Interviewer: The target is a DUF3888 domain-containing protein from Bacillaceae.

Target sequence: MKKLIVLFTILLMCATGNSVNAKKPQESKEIKPYAEDWYVTPEDIIRDIVFPSIDKRVMQEYPGNDAATFGWQSQRIVGIVYNNNHSYDISISIHVPDERNAPGNYAHDLVKVRVSPSCDSPKIGCSHGFKVELLDYEHLNKEEVE

Starting minibinder: MSLKEVLQEAIEIAERDAKKNPPNKEVYEEIIKIFKEILNSPDPKKEFKKQKNRIKEAYRELMRARGGMSKEVQDVLFKIVEQFKKIEKE

The two are predicted to dock like this:
């Protein structure tokens, strides 16, 4: 008798649950937050924003290096610092194919860029349009070789 | 790995990623086209050397794609660079 009552209660809860799922928004059905097979993270967006500045600097850091001209690999964002003028300093670890090294070796470089969203606020102390600035480029392998 | 094995892997990964990323499909299709032309040539090693700048340009275009290259595509790019280094020493 108790098991029968518990089973009836569970079935009732399932039935009442079905009637509620239709109340909300067509908007959530029209907008998928991610692609089914591939999705974009905030880190991917940051990489896209900073890519042109880093790529330009990589080409300057490896003049005459044919391997580096194929491309480089972004490994990780390793640091983000917010500045008082409403800009962000982003540190990114990268690997660059360096033709001067033995096969399988990569240059390990650390890049710092400043991303400044558009901001015009005397209270924040910002007066700038959107920009990306290369702040620093460090070759980490030089220390390892020594 | 042999050149044939590296290029077959590169095609496989690009075909997979092209299906998962429709907005960038044409960029992946150019890479696939180049590597198939090389594999189907009478002398793939000679053709691979000949096509170097075209391969370079295709991968640089892919680097500008949304979200950049997948990790697997980036790893294969480094294998392709190693194949050029190997062949240039010969």
């Amino acid at each position: 008798m108790k098991k029968l009552i518990v089973l009836f209660t569970i079935l009732l809860m399932c039935a009442t649950g079905n009637s509620v799922n239709a109340k909300k928004p067509q908007e959530s059905k029209e907008i998928k937050p991610y692609a089914e097979d591939w999705y974009v993270t905030p880190e991917d967006i940051i990489r896209d924003i900073v890519f042109p500045s880093i790529d330009k600097r990589v080409m300057q850091e490896y003049p005459g290096n044919d391997a580096a001209t194929f491309g480089w690999q972004s490994q990780r964002i390793v640091g983000i610092v917010y500045n008082n003028n409403h800009s962000y300093d982003i540190s990114i670890s990268i690997h660059v194919p360096d033709e001067r090294n033995a096969p399988g070796n990569y240059a390990h470089d650390l890049v710092k860029v400043r991303v400044s969203p558009s901001c015009d606020s005397p209270k924040i102390g910002c007066s700038h349009g959107f920009k990306v600035e290369l702040l620093d480029y460090e070759h980490l392998n030089k220390e390892e070789v020594e | 790995m042999s050149l044939k094995e590296v290029l077959q892997e590169a095609i496989e990964i690009a075909e997979r990623d092209a299906k998962k990323n429709p907005p960038n499909k044409e960029v992946y299709e150019e890479i696939i086209k180049i590597f198939k032309e090389i594999l189907n040539s009478p002398d793939p090693k000679k053709e691979f050397k000949k096509q170097k700048n075209r391969i370079k340009e295709a991968y640089r275009e892919l680097m500008r794609a949304r979200g950049g290259m997948s990790k697997e595509v980036q790893d294969v790019l480094f294998k392709i660079v190693e194949q050029f280094k190997k062949i240039e020493k010969e």

Designer: All structures and effects on binding here are computed predictions, and none has been measured.

Interviewer: What does V81P/E82K do in the binder's helix 4?

Designer: It is predicted to leave binding about the same, so the starting design stays. Proline keeps valine's contacts with target A67 and F70. Binder E82 lies against target P103 and hydrogen-bonds to the G104 backbone, whereas lysine only grazes D98 and E99. The pose shifts, bringing binder I55 and Y59 against target F70, which may offset the losses.

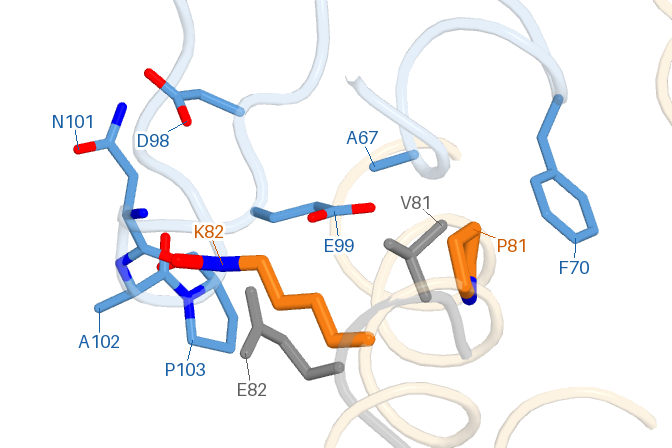
V81P/E82K, with old side chains in gray, new ones in orange, and target residues including A67, F70, E99 and P103 in blue. Here and below, any dashes link polar atoms that lie close in one sampled model; the text counts only contacts that most of the models share.

Interviewer: And I55E/K56R/L77P, across helices 3 and 4?

Designer: This mutant is predicted to impair binding and is dropped. Arginine keeps lysine's salt bridge to target D66 but loses its hold on T69 and F70. Binder E55 now meets target F70, but position 77 moves to G71, and binder K52 and F84 leave that ring too. Poorer cover of F70, or proline straining the helix, could be responsible.

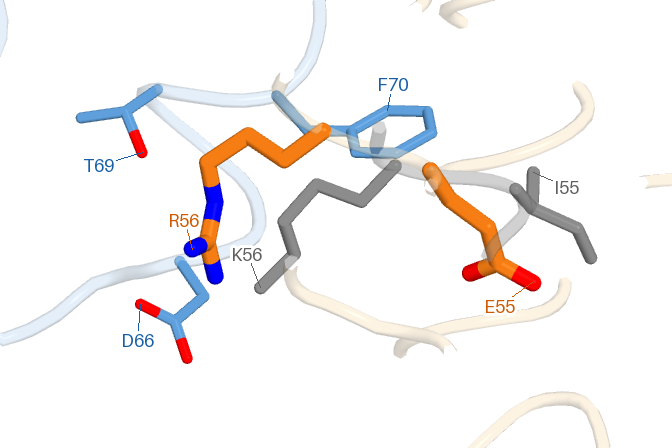
K56R and I55E with target D66, T69 and F70.

Interviewer: What about R66P, in the loop between those helices?

Designer: Predicted binding hardly changes, and the mutation is not kept. Arginine only brushes target W38, V40 and D48, while proline settles against W38, V40 and D44. Binder R64 gains a salt bridge to target D48 as binder K56 loses its bridge to D66, so the shifted pose seems to trade one set of contacts for another.

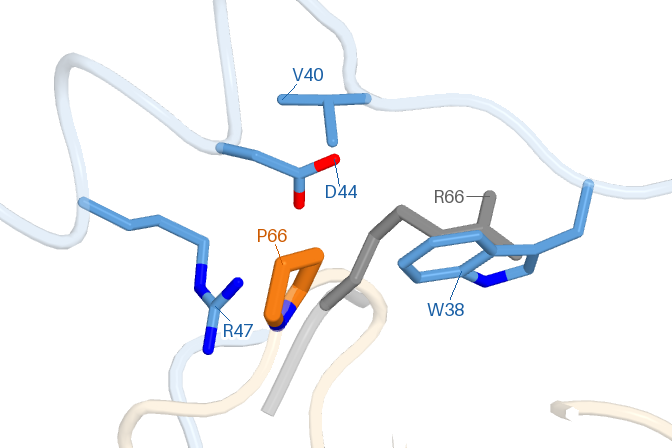
R66P with target W38, V40, D44 and R47.

Interviewer: How does E88D fare, near the end of helix 4?

Designer: The complex is predicted to be about as stable as before. Binder E88 sits near the negative charge of target D66, and the shorter aspartate leaves that like-charge pairing in place. E88 stays.

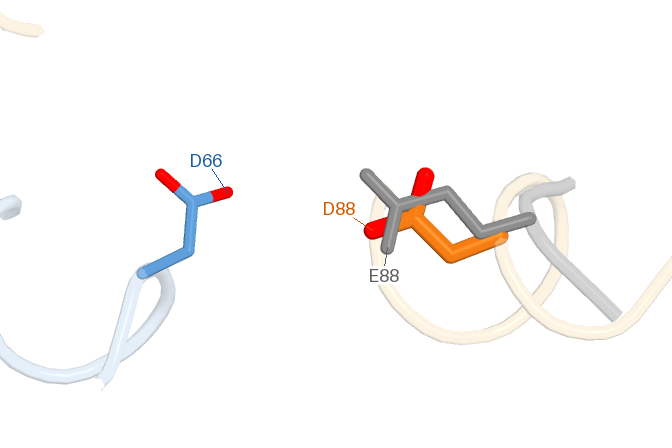
E88D with target D66.

Interviewer: What happens with R60Q/A65L, in helix 3 and the following loop?

Designer: The pair is predicted to destabilize the complex and is set aside. Binder R60 forms a salt bridge with target D55 and a hydrogen bond to the T69 backbone. Glutamine touches F51 and hydrogen-bonds to D55, but has neither the charge nor the link to T69. Binder position 65 makes no steady contact either way, so losing arginine is the likelier cause, though it isn't isolated.

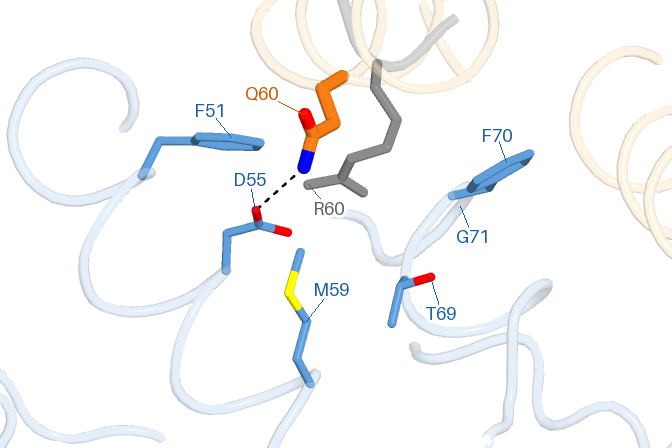
R60Q with target residues including F51, D55 and T69.

Interviewer: And K71Q, early in helix 4?

Designer: It makes no appreciable difference to predicted binding and is not adopted. Lysine skims target Q73, and glutamine skims Q73 and Q75. Neither polar side chain appears to contribute much.

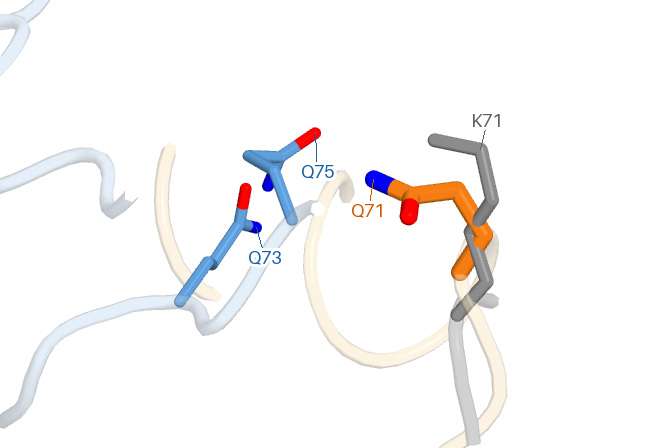
K71Q with target Q73 and Q75.

Interviewer: What of N21L/Y59V/E88Y, spread over a loop and helices 3 and 4?

Designer: Binding is predicted to stay level, so none is carried forward. Leucine gives up asparagine's contact with target W38, while valine sits more firmly against F70 than tyrosine does. Binder Y88 removes the like charge near target D66 without making a steady contact. Any gain may be cancelled by binder K56 letting go of target T69.

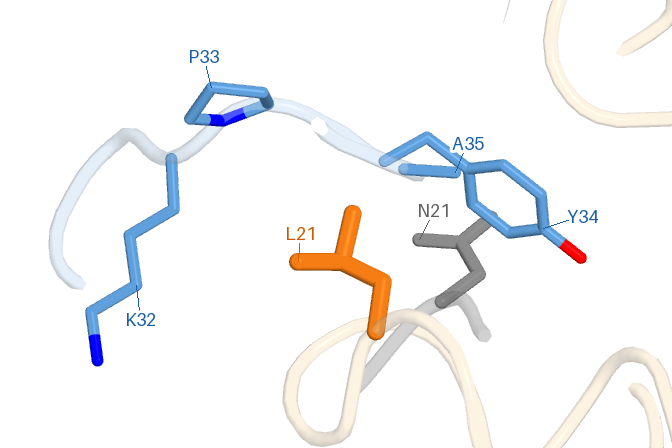
N21L with target K32, P33, Y34 and A35.

Interviewer: How about V81L/E88D in helix 4?

Designer: Predicted stability is essentially unchanged, and the starting design remains the best design so far. Leucine touches target A67 and F70 as valine does, suggesting room for a slightly larger aliphatic group. In the shifted pose, binder D88 is clear of target D66, but binder K56 loses its salt bridge to that residue.

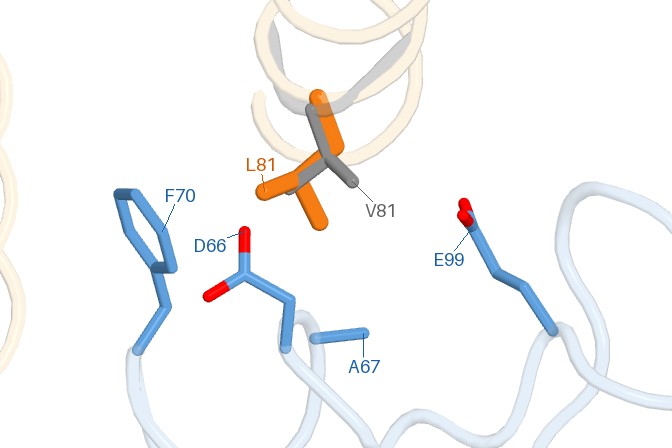
V81L with target D66, A67, F70 and E99.

Interviewer: What does R66P/F78V do, in the loop and helix 4?

Designer: It is predicted to be roughly neutral for binding, and is not kept. Binder F78 spreads across target Q73, H95, P97 and Y106, whereas the smaller valine reaches P97 and P103. Proline makes only glancing contact with target W38, V40 and D44. New links, including a salt bridge from binder R64 to target D48, may compensate for the missing ring.

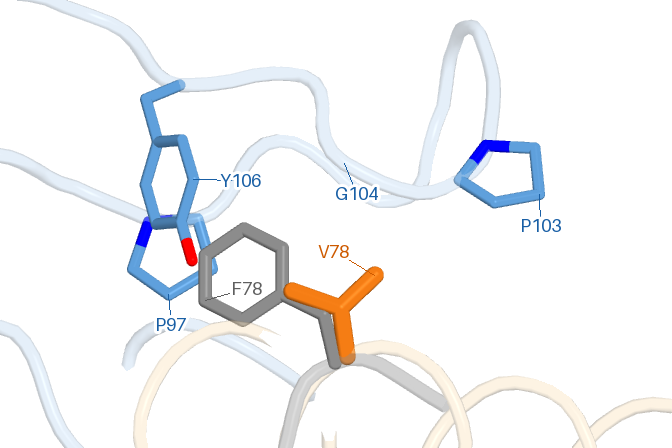
F78V with target P97, P103, G104 and Y106.

Interviewer: And K56H/K85Y/E88N, in helices 3 and 4?

Designer: This mutant is predicted to impair binding severely and is discarded. It cannot be placed reliably on the target, so its new contacts are unknown. It removes binder K56, which engages target D66, T69 and F70, and binder K85, which hydrogen-bonds to the target D98 backbone. Losing both positive charges beside an acidic surface is a plausible cause, but no single mutation can be blamed.

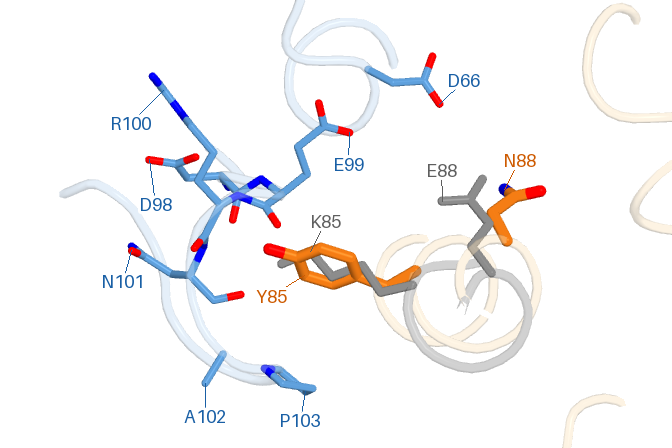
K85Y and E88N, overlaid on the earlier pose, with target residues including D66, D98 and E99.

Interviewer: What comes of F78Q/F84W/K85E, all in helix 4?

Designer: Predicted binding is much the same, so the starting design stays. Glutamine keeps contact with target P97 and Y106, adds P103, and hydrogen-bonds to the G104 and N105 backbones. Tryptophan rests on target F70 as phenylalanine does. The new hydrogen bonds may balance the cost of putting binder E85 near the like charge of target E99.

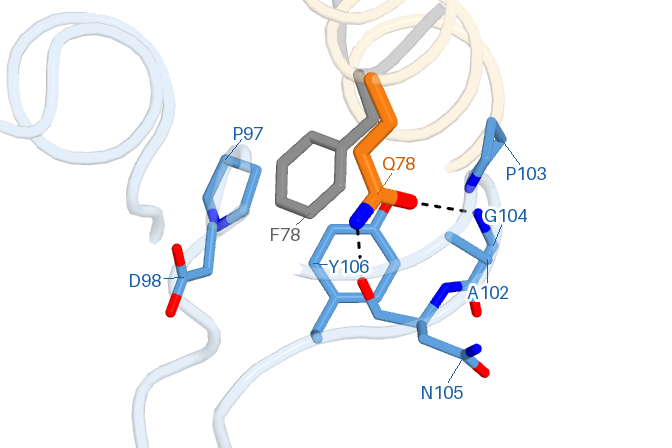
F78Q with target residues including P97, P103, G104, N105 and Y106.

Interviewer: What about E82I, in the same helix?

Designer: It is predicted to improve binding, and this mutant becomes the best design so far. Isoleucine gives up the hydrogen bond to target G104 and lies against E99 and P103. The pose shifts, with binder Y59 meeting target F70 and binder R64 bridging to D48. A nonpolar side chain may suit the P103 ring and the carbon portion of E99 better than an acid does.

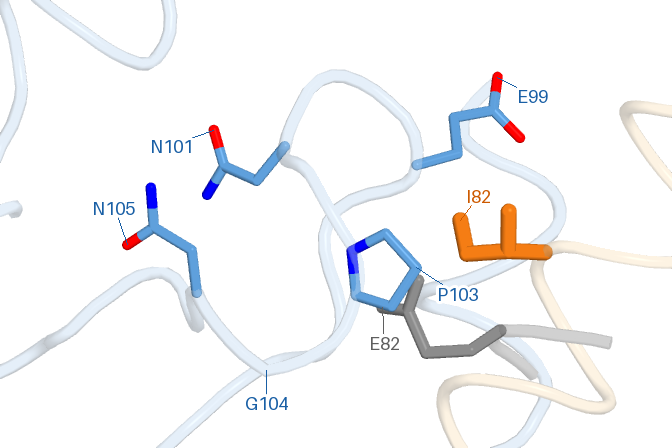
E82I with target residues including E99, P103 and G104.

Interviewer: On that background, what does R64H/F78A/K85F do in helices 3 and 4?

Designer: It is predicted to destabilize the complex greatly and is dropped. Histidine still touches target F51 but loses arginine's salt bridge to D48. Binder F85 meets target A67 in place of lysine's bridge to E99. Alanine only grazes target Q73 and Y106, where binder F78 covers much of the loop from P97 to Y106. Any of these losses could contribute.

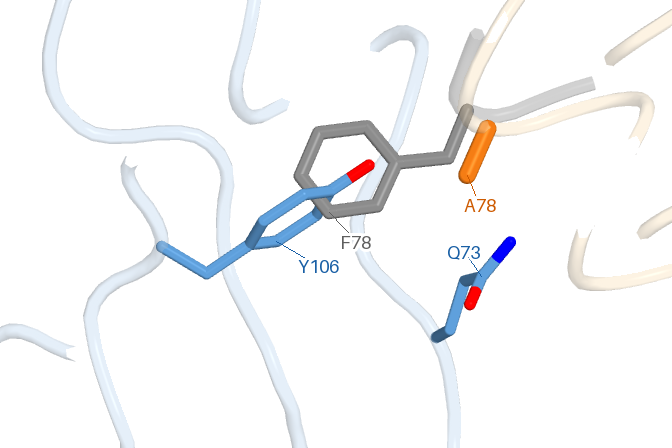
F78A with target Q73 and Y106.

Interviewer: And M63I/K71L/Q74L, in the same two helices?

Designer: Together they are predicted to stabilize the complex, and all three join E82I. Binder Q74 touches target Q73 and makes a backbone hydrogen bond to Y106, while leucine nestles among W72, H95, P97 and Y106. Binder L71 also reaches Y106, where lysine has no steady partner. Isoleucine keeps methionine's contacts with target F51 and G71 but loses W72. Burying leucines against these rings probably helps, though the mutations aren't separated.

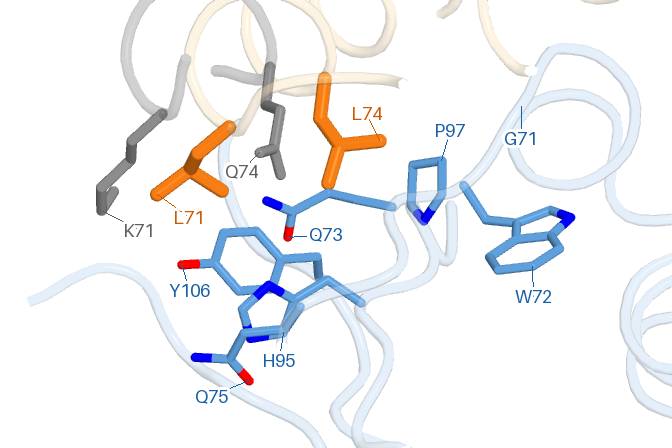
Q74L and K71L with target residues including W72, H95, P97 and Y106.

Interviewer: What does R66P/F78V do on this background?

Designer: Here the pair is predicted to improve binding and is carried forward. Proline meets target W38, V40 and D44, where arginine reaches only V40, and the backbone of binder G67 hydrogen-bonds to D44. Valine retains only target E99 from phenylalanine's broad footprint. Perhaps the large ring is dispensable now that binder L74 covers target H95, P97 and Y106, which would help explain why the same pair is neutral on the starting design.

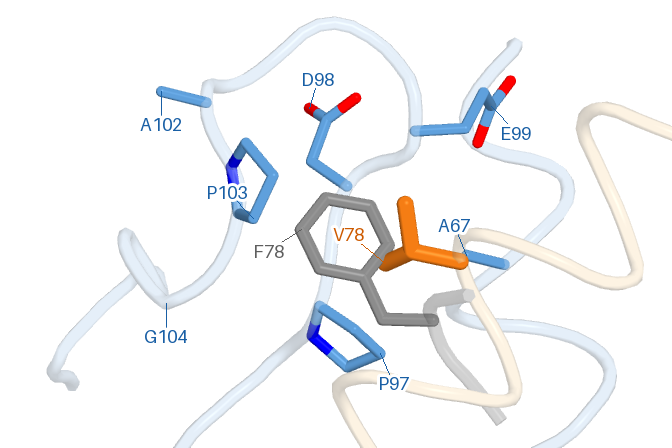
F78V with target residues including A67, P97, E99 and P103.

Interviewer: How does P66L/L77V/V78A fare, in the loop and helix 4?

Designer: It is predicted to impair binding sharply, so the best design so far stands. Leucine loses proline's seat on target W38, V40 and D44 and merely brushes R47. Binder V77 still touches target F70, but A78 leaves E99 for faint contacts with N101, A102 and P103. Binder R64 also loses its bridge to target D48. Both the loosened loop and the smaller helix side chains may matter.

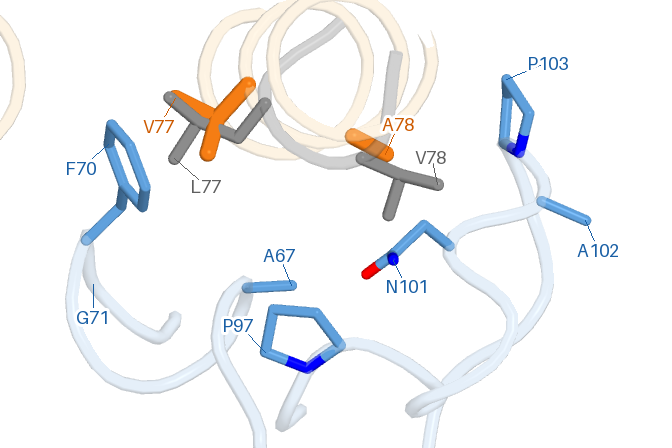
V78A and L77V with target residues including F70, N101, A102 and P103.

Interviewer: And R60Y/V81F, in helices 3 and 4?

Designer: This pair is predicted to destabilize the complex strongly and is not kept. Tyrosine lies against target F51 and D55 and hydrogen-bonds to D55, but loses arginine's salt bridge and its links to T69 and F70. Phenylalanine has the same target neighbours as valine: D66, A67, F70 and E99. As with R60Q, the missing arginine is a likely cause, though extra bulk at binder position 81 could contribute.

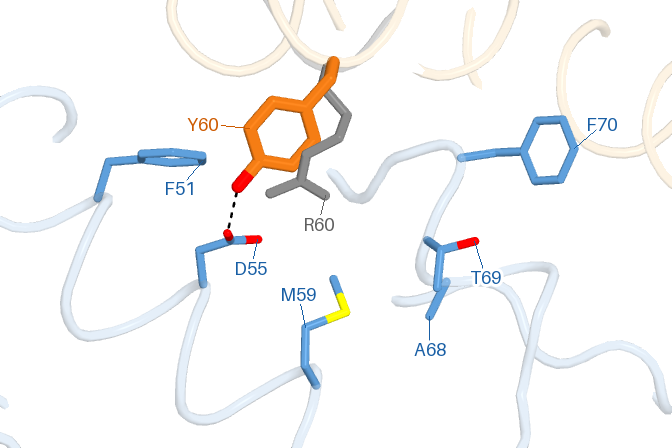
R60Y with target residues including F51, D55, T69 and F70.

Interviewer: Which design is best overall?

Designer: The one carrying M63I/R66P/K71L/Q74L/F78V/E82I, a combination predicted to improve binding greatly over the start.

Its sequence: MSLKEVLQEAIEIAERDAKKNPPNKEVYEEIIKIFKEILNSPDPKKEFKKQKNRIKEAYRELIRAPGGMSLEVLDVLVKIVIQFKKIEKE

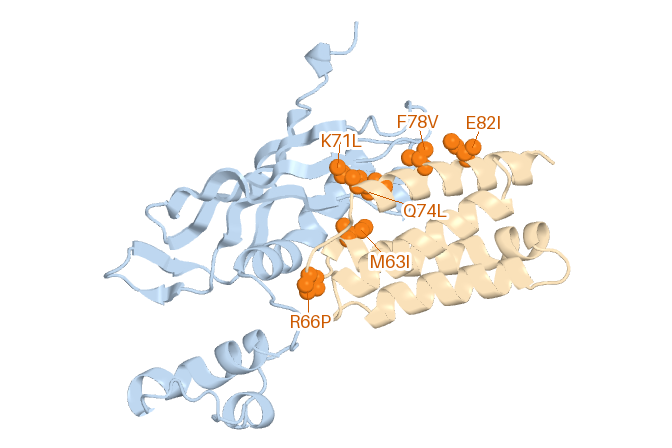
The whole final complex, with the target in pale blue, the binder in pale orange, and side chains that differ from the start as orange spheres.

Interviewer: What does this target want from a binder?

Designer: The predictions favor nonpolar cover for its rings, with positive charges facing its acids. Leucines at binder positions 71 and 74 suit the target patch around H95 and Y106, while binder I63 covers target F51, G71 and W72. Target F70 is surrounded by binder I55, L77, V81 and F84, together with K52, K56 and R60. Isoleucine is favored at binder position 82, the only gain traced to a single mutation, although it has no steady contact in the final complex. Binder P66, against target W38 and V40, is favored along with V78 once the other mutations are present.

On the polar side, the predictions favor keeping binder R60 for target D55, R64 for target D48, K85 for target D66 and E99, and K56 for its hydrogen bond to target T69. They argue against replacing binder K56 or R60, or shrinking position 78 to alanine. Every mutant with one of those changes is predicted to impair binding, though each carries other mutations too.